The target was a bacterial protein of the DinB family. Its binding site was a short, largely hydrophobic helix and the two flanking loops, one rich in leucine and proline, the other carrying a tryptophan and several basic residues.

Target sequence: MPAFLHEPAVRDALKQRVARLRPDATHRWGQMTVDQMLWHVNSGLESSLGRFAVKEQRLPLPNAVVKFLVFNLPWRRGKTPTAPEFVARDRYDFERERERLLGLIDEVTAKPVDSPWPASSFMGPMSGRDWMRMHARHLDHHLAQFGE

The starting minibinder, 75 residues long, faced this site with two helices and adjoining loops.

Starting sequence: MKLSDEVIERLAAIIAPEYLNSDMKDIEKAVDAVLEFVFIFLGDDDDDDDDDEYRKRLRKMLLKLVKKELKKLNR

Here is the predicted structure of the unmutated complex.
């Protein structure tokens, strides 16, 4: 059964995992530092709030097919495709980005699920439930990447 | 890593309605685009030999199932 970020048990468990991250945590796969991972995840959350400027990535696939693949394929320990705007290119303050993530989780989960939500760069139109499912999966993936 | 038969069947059922009345050439292009996306998720660590063989088998299976779904939708 899929997890949704706005469910209190899911939200609180993910926030606890974020709070346990350490600035010296190292990736178990991929190439990001922990501060880069936090920035990457924060950018995704801000994108779902309409605050991060992301160019729509038009794949040669209908949105329904892309969404099915993203939600139903296993996410391998390696790199998933990332829009250029979500690729961390700098170093970031760990404490600031971690606090920002905790706040963004609160902001995203406070927005009414049934309200209008922005489109995804890869998946096109998104419901609030689609975003809650995507964020829970995305956070779980990257927290595991850093041992949490 | 291999997709389950159920996932492949569901994928074919989602693809087919998007390509109703399309030429077979366009359906093959659509399936190839789907496989490119699939292997971004499945094969990013690339064991090239195993992924290539599985991709060929998956392509054949997915084309067969999409054609089957198109026949059902056109009836």
């Amino acid at each position: 059964m899929p997890a949704f970020l706005h469910e209190p048990a899911v939200r609180d468990a993910l926030k606890q995992r974020v709070a346990r991250l350490r600035p010296d945590a190292t990736h178990r796969w991929g190439q990001m530092t922990v501060d880069q991972m936090l920035w990457h995840v924060n950018s995704g959350l801000e994108s779902s709030l309409g605050r991060f400027a992301v160019k729509e990535q038009r794949l040669p696939l209908p949105n329904a097919v892309v969404k099915f693949l993203v939600f139903n394929l296993p996410w391998r320990r390696g790199k998933t495709p990332t829009a250029p705007e979500f690729v961390a290119r700098d170093r970031y303050d760990f404490e600031r980005e971690r606090e920002r993530l905790l706040g963004l989780i609160d902001e995203v989960t406070a927005k009414p699920v049934d309200s209008p939500w922005p489109a995804s760069s890869f998946m096109g139109p998104m419901s609030g439930r689609d975003w809650m499912r995507m964020h829970a999966r995305h956070l779980d993936h990257h927290l595991a990447q850093f041992g949490e | 890593m291999k997709l389950s038969d159920e996932v492949i069947e569901r994928l074919a059922a989602i693809i087919a309605p998007e390509y109703l009345n399309s030429d077979m050439k366009d359906i093959e292009k659509a399936v190839d685009a789907v496989l490119e996306f699939v292997f971004i998720f499945l094969g990013d660590d690339d064991d090239d030999d195993d992924d290539d063989e599985y991709r060929k088998r998956l392509r054949k299976m997915l084309l067969k199932l999409v054609k089957k779904e198109l026949k059902k939708l056109n009836r």

All structures and binding effects described here were computed, and none was measured.

## Design 1: position 7

Binder valine 7, which rested against target Phe68 from the first helix, was changed to tyrosine. The substitution left a much weaker predicted binder. No reliable bound arrangement emerged, so new contacts could not be assigned; the large ring may simply not have fitted.

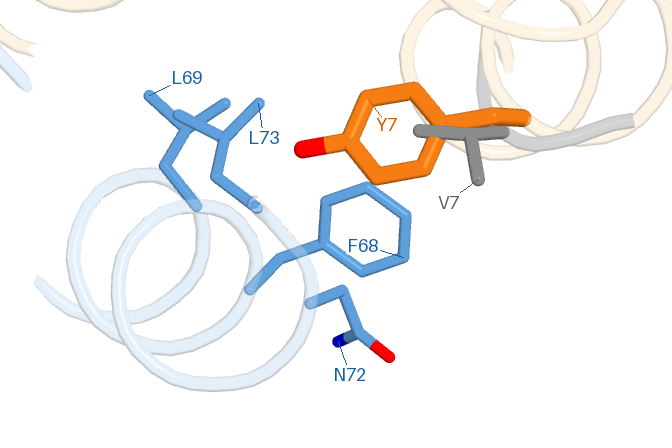
Valine 7 to tyrosine near target Phe68 and Leu69, with the old side chain gray, the new one orange and target residues blue. The close-ups each come from a single predicted structure, whose polar contacts are dashed; some don't hold up in repeat predictions, and the text doesn't count them.

## Design 2: position 41

Binder phenylalanine 41, in the second helix, touched target Val70, Leu73 and Trp75 and was changed to threonine. Predicted binding was essentially flat. Thr41 met Pro81 instead, while binder Val34 reached Leu69 and Leu42 shifted from Pro74 to Leu73, perhaps compensating for the missing ring. The starting design was retained.

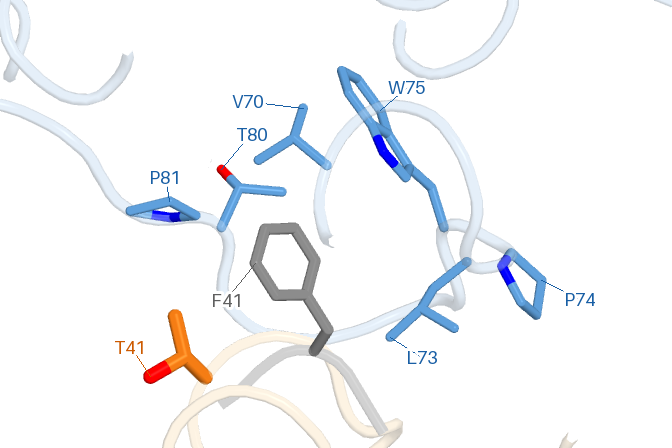
Phenylalanine 41 to threonine, with target Val70, Leu73, Trp75 and Pro81.

## Design 3: position 1

Binder methionine 1, lying against target Pro74, became threonine. Following this substitution, computed binding was about the same. Thr1 made no lasting contact, suggesting that the chain end contributed little, and the substitution was dropped.

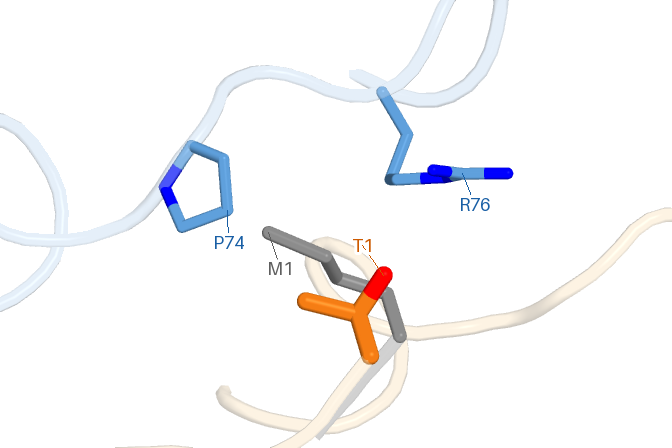
Methionine 1 to threonine, with target Pro74 and Arg76.

## Design 4: position 19

Binder tyrosine 19, in the first helix beside target Pro62, was changed to glutamate. The verdict was improved predicted binding, making this the best design so far. Glu19 itself had no persistent target contact. Binder Phe41, however, left Leu73 and Trp75 for Lys79 and a backbone-to-backbone hydrogen bond with Arg76, and binder Leu42 reached Leu69. The benefit was probably indirect, arising from a slightly different seating of the binder.

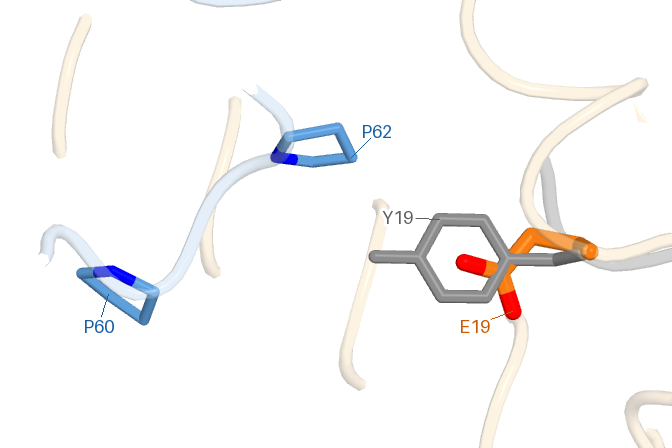
Tyrosine 19 to glutamate, with target Pro60 and Pro62.

## Design 5: position 42

Binder leucine 42, just past the second helix, touched target Leu69, Leu73, Pro74 and Trp75 and was changed to phenylalanine. This design was expected to bind more avidly than the best design so far, and replaced it. Phe42 kept those neighbors and took over contact with Val70 from binder Phe37. The backbones of binder Phe39 and Phe42 also formed hydrogen bonds to Arg76. The ring probably filled this hydrophobic hollow better than leucine.

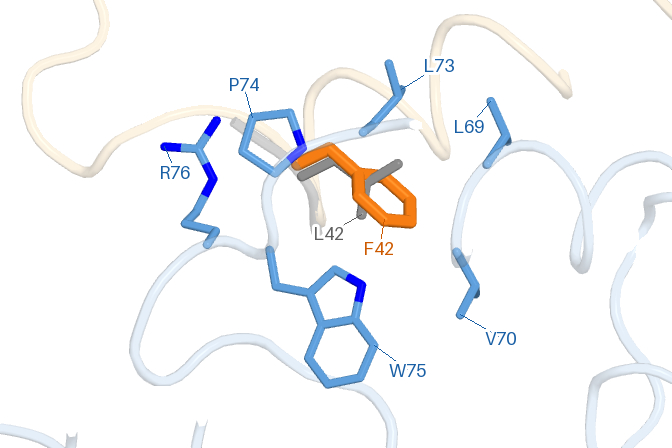
Leucine 42 to phenylalanine, with target Leu69, Val70, Leu73, Pro74, Trp75 and Arg76.

## Design 6: position 11

Binder leucine 11, bridging target Phe68 and Leu69 from the first helix, became valine. The result was an about equally good predicted binder, and it was not kept. Val11 reached only Phe68, and binder Phe41 lost its bond to Arg76. A new salt bridge from binder Asp45 to Arg76 may have helped offset these losses.

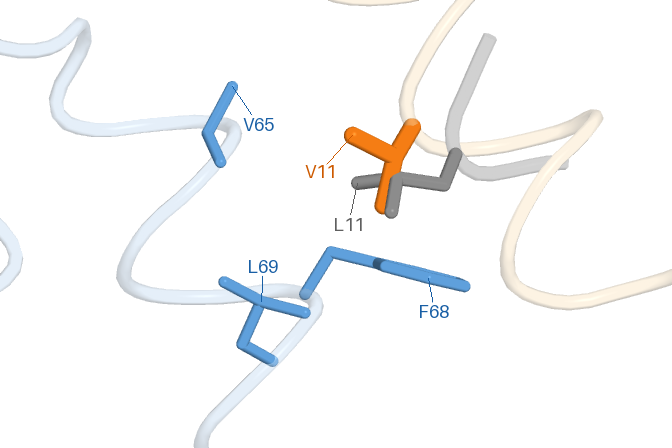
Leucine 11 to valine, with target Val65, Phe68 and Leu69.

## Design 7: position 42

Binder phenylalanine 42, nestled among target Leu69, Val70, Leu73, Pro74 and Trp75, was changed to methionine. Computed binding stayed roughly level, and phenylalanine remained. Met42 gave up Val70 and Pro74 but preserved the other contacts, including the backbone bond to Arg76. A long, flexible, nonpolar side chain apparently served as well as the ring.

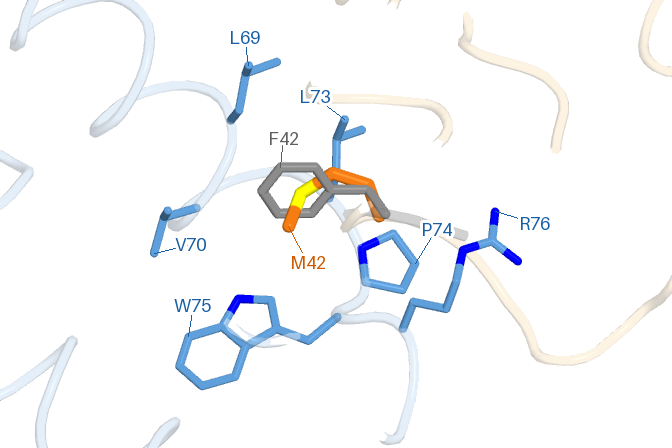
Phenylalanine 42 to methionine, with target Leu69, Leu73 and Trp75.

## Design 8: position 37

Binder phenylalanine 37, in the second helix, covered target Leu59, Leu61, Val66 and Leu69 and was changed to asparagine. Predicted binding was largely unaltered, and the substitution was not adopted. Asn37 retained only Leu61, while binder Arg10 gained a hydrogen bond to Asn72. The contacts did not readily explain why losing so much hydrophobic coverage cost so little.

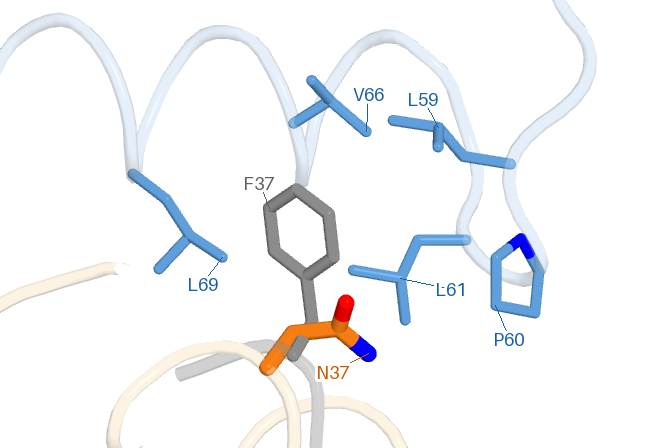
Phenylalanine 37 to asparagine, with target Leu59, Leu61, Val66 and Leu69.

## Design 9: position 42

Binder phenylalanine 42, in the hollow lined by target Leu69, Val70 and Leu73 through Trp75, was changed to isoleucine. The computed verdict was reduced binding. Ile42 only grazed Leu73 and Arg76, and binder Phe41 moved toward the hollow, losing its backbone bond with Arg76. Branching close to the backbone probably kept isoleucine from reaching as far as leucine, methionine or phenylalanine.

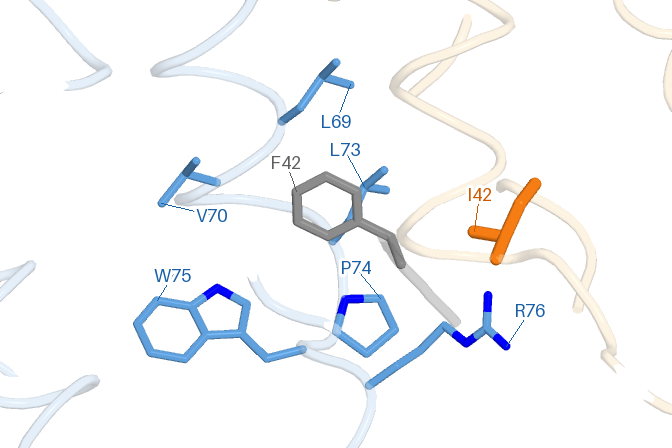
Phenylalanine 42 to isoleucine, with target Leu69, Val70, Leu73 and Arg76.

## Design 10: position 18

Binder glutamate 18, in the first helix against target Pro62, became proline. This design was expected to bind about as avidly as the best design so far, which stayed in place. Pro18 held no regular contact, and binder Ile40 lost its backbone bond to Arg76. The Pro62 contact therefore appeared dispensable.

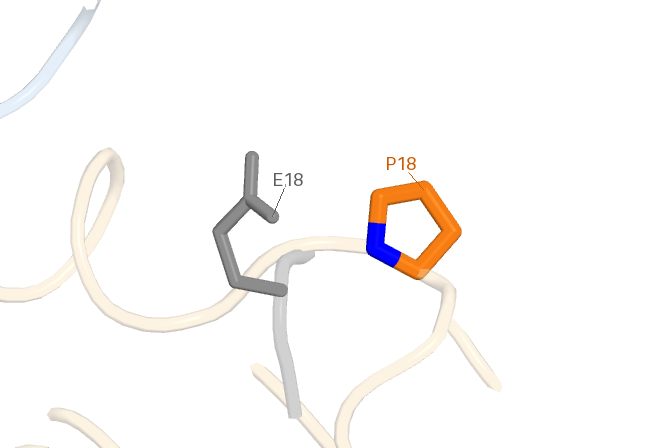
Glutamate 18 to proline, with the previous binder overlaid on the new pose and no target residue near enough to draw.

## Design 11: position 45

Binder aspartate 45, a loop residue that touched target Arg77 and hydrogen-bonded to its backbone, was changed to tyrosine. The substitution left a binder of similar predicted strength and was not retained. Tyr45 did not settle against the target, and the bond from binder Ile40 to Arg76 disappeared. Such polar contacts may have added little because water competes for them.

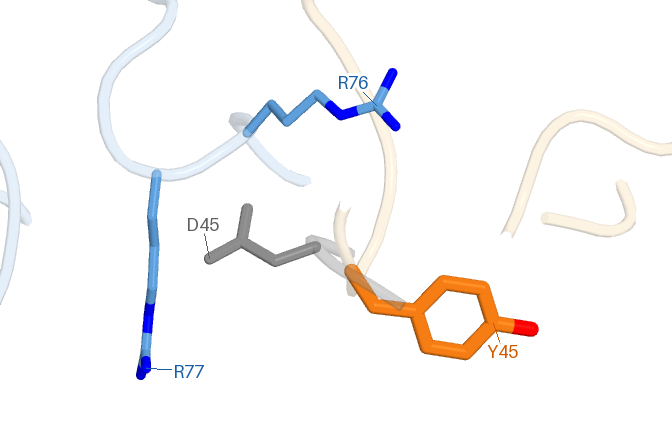
Aspartate 45 to tyrosine, with target Arg76 and Arg77.

## Design 12: position 11

Binder leucine 11, in contact with target Phe68 and Leu69, was changed to asparagine. Predicted binding went down. Asn11 touched only Phe68, just as the tolerated valine had. The likely problem was therefore less the loss of Leu69 than the placement of a polar amide against a hydrophobic surface.

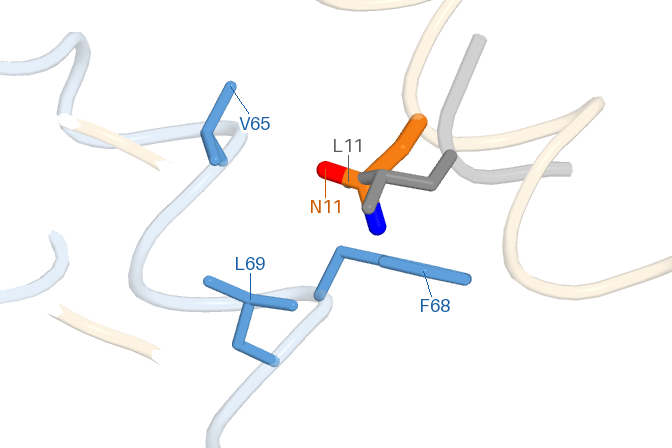
Leucine 11 to asparagine, with target Val65, Phe68 and Leu69.

## Design 13: position 44

Binder aspartate 44, whose backbone hydrogen-bonded to target Arg76, became glycine. Following the substitution, modelled binding was much as before, so aspartate stayed. Gly44 only brushed Arg76, binder Ile40 lost its bond to that residue, and binder Asp45 released Arg77. This again suggested that the acidic loop contributed little.

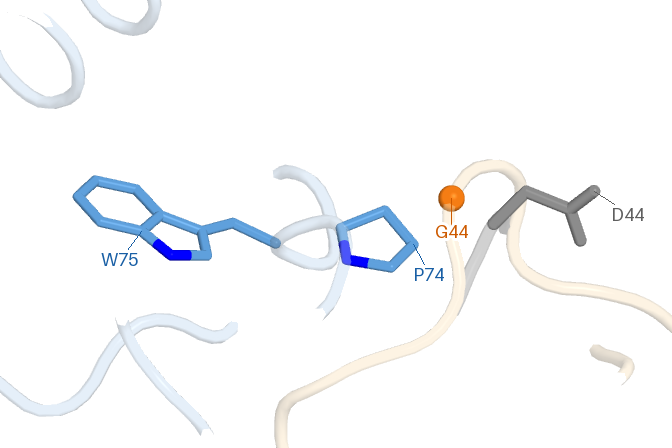
Aspartate 44 to glycine, with target Pro74 and Trp75.

## Design 14: position 42

Binder phenylalanine 42, surrounded by target Leu69, Val70, Leu73, Pro74 and Trp75, was changed to tyrosine. The verdict was greatly reduced predicted binding. Tyr42 hydrogen-bonded to the backbone of Leu69 and kept Leu73 and Pro74, but lost Val70 and Trp75. Backbone bonds from binder positions 39, 40 and 42 to Arg76 vanished, although Gly43 gained one. Accommodating the hydroxyl probably displaced the ring from its nonpolar seat.

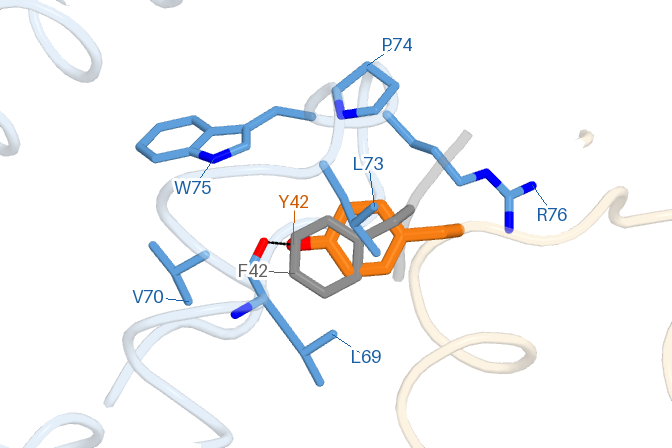
Phenylalanine 42 to tyrosine, with target Leu69, Val70, Leu73, Pro74 and Trp75.

## Design 15: position 33

Binder alanine 33, in the second helix and only lightly touching target Pro60 and Leu61, became asparagine. This design was expected to bind more avidly and became the best design so far. Asn33 lay against Pro60 and hydrogen-bonded to its backbone, with no contact changes elsewhere. The longer amide side chain probably helped by reaching a loop carbonyl with which alanine could not pair.

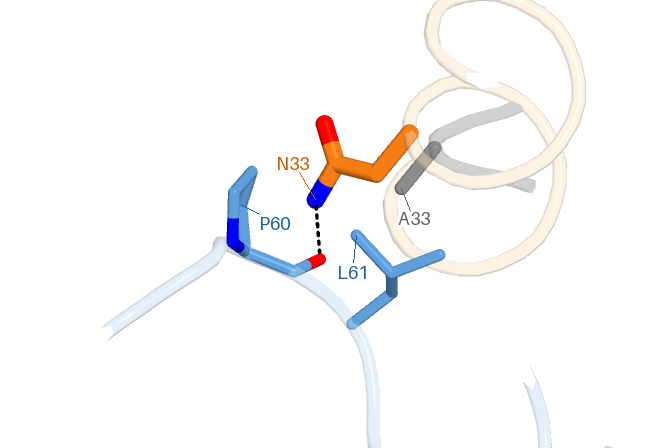
Alanine 33 to asparagine, with target Pro60 and Leu61.

## Design 16: position 41

Binder phenylalanine 41 now touched target Lys79, Thr80 and Pro81 and shared a backbone hydrogen bond with Arg76. It was changed to leucine, which left a far weaker predicted binder. Leu41 retained only Pro81, and binder Phe42 lost Val70 and its own bond to Arg76. Threonine had been tolerated here in the starting design, so the ring may have become important only after it shifted onto this loop.

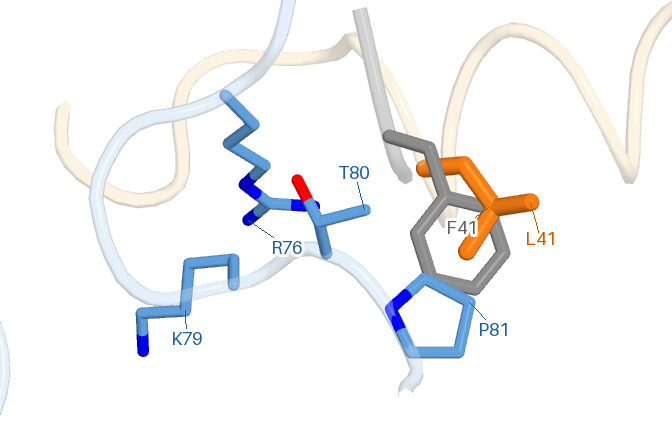
Phenylalanine 41 to leucine, with target Arg76, Lys79, Thr80 and Pro81.

## The resulting binder

Design 15 was the best overall, combining tyrosine 19 to glutamate, leucine 42 to phenylalanine and alanine 33 to asparagine. It was predicted to bind far better than the starting design, with a confidently modelled interface.

Final sequence: MKLSDEVIERLAAIIAPEELNSDMKDIEKAVDNVLEFVFIFFGDDDDDDDDDEYRKRLRKMLLKLVKKELKKLNR

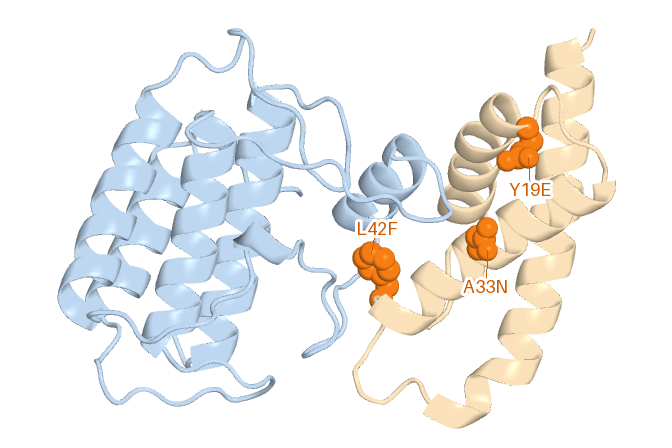
The final complex, with the target pale blue, the binder pale orange and side chains differing from the start as orange spheres.

## What the target favored

The predictions favored a hydrophobic core bordered by hydrogen bonds to the target's loops. Binder position 42, among target Leu69, Val70, Leu73, Pro74 and Trp75, needed a long nonpolar side chain: phenylalanine or methionine did best, leucine less well, and isoleucine and especially tyrosine were to be avoided. In the final arrangement, position 41 favored phenylalanine over leucine along target Lys79 to Pro81, with nearby binder backbone bonded to Arg76.

Against target Phe68, the predictions favored modest aliphatic residues, valine at binder position 7 and leucine or valine at 11, and penalized tyrosine at 7 and asparagine at 11. Binder positions 1, 18, 37, 44 and 45 each tolerated the one replacement tried. At the edge of the site, the predictions favored glutamate over tyrosine at binder position 19, apparently indirectly, and asparagine at 33 to bond with the backbone of target Pro60.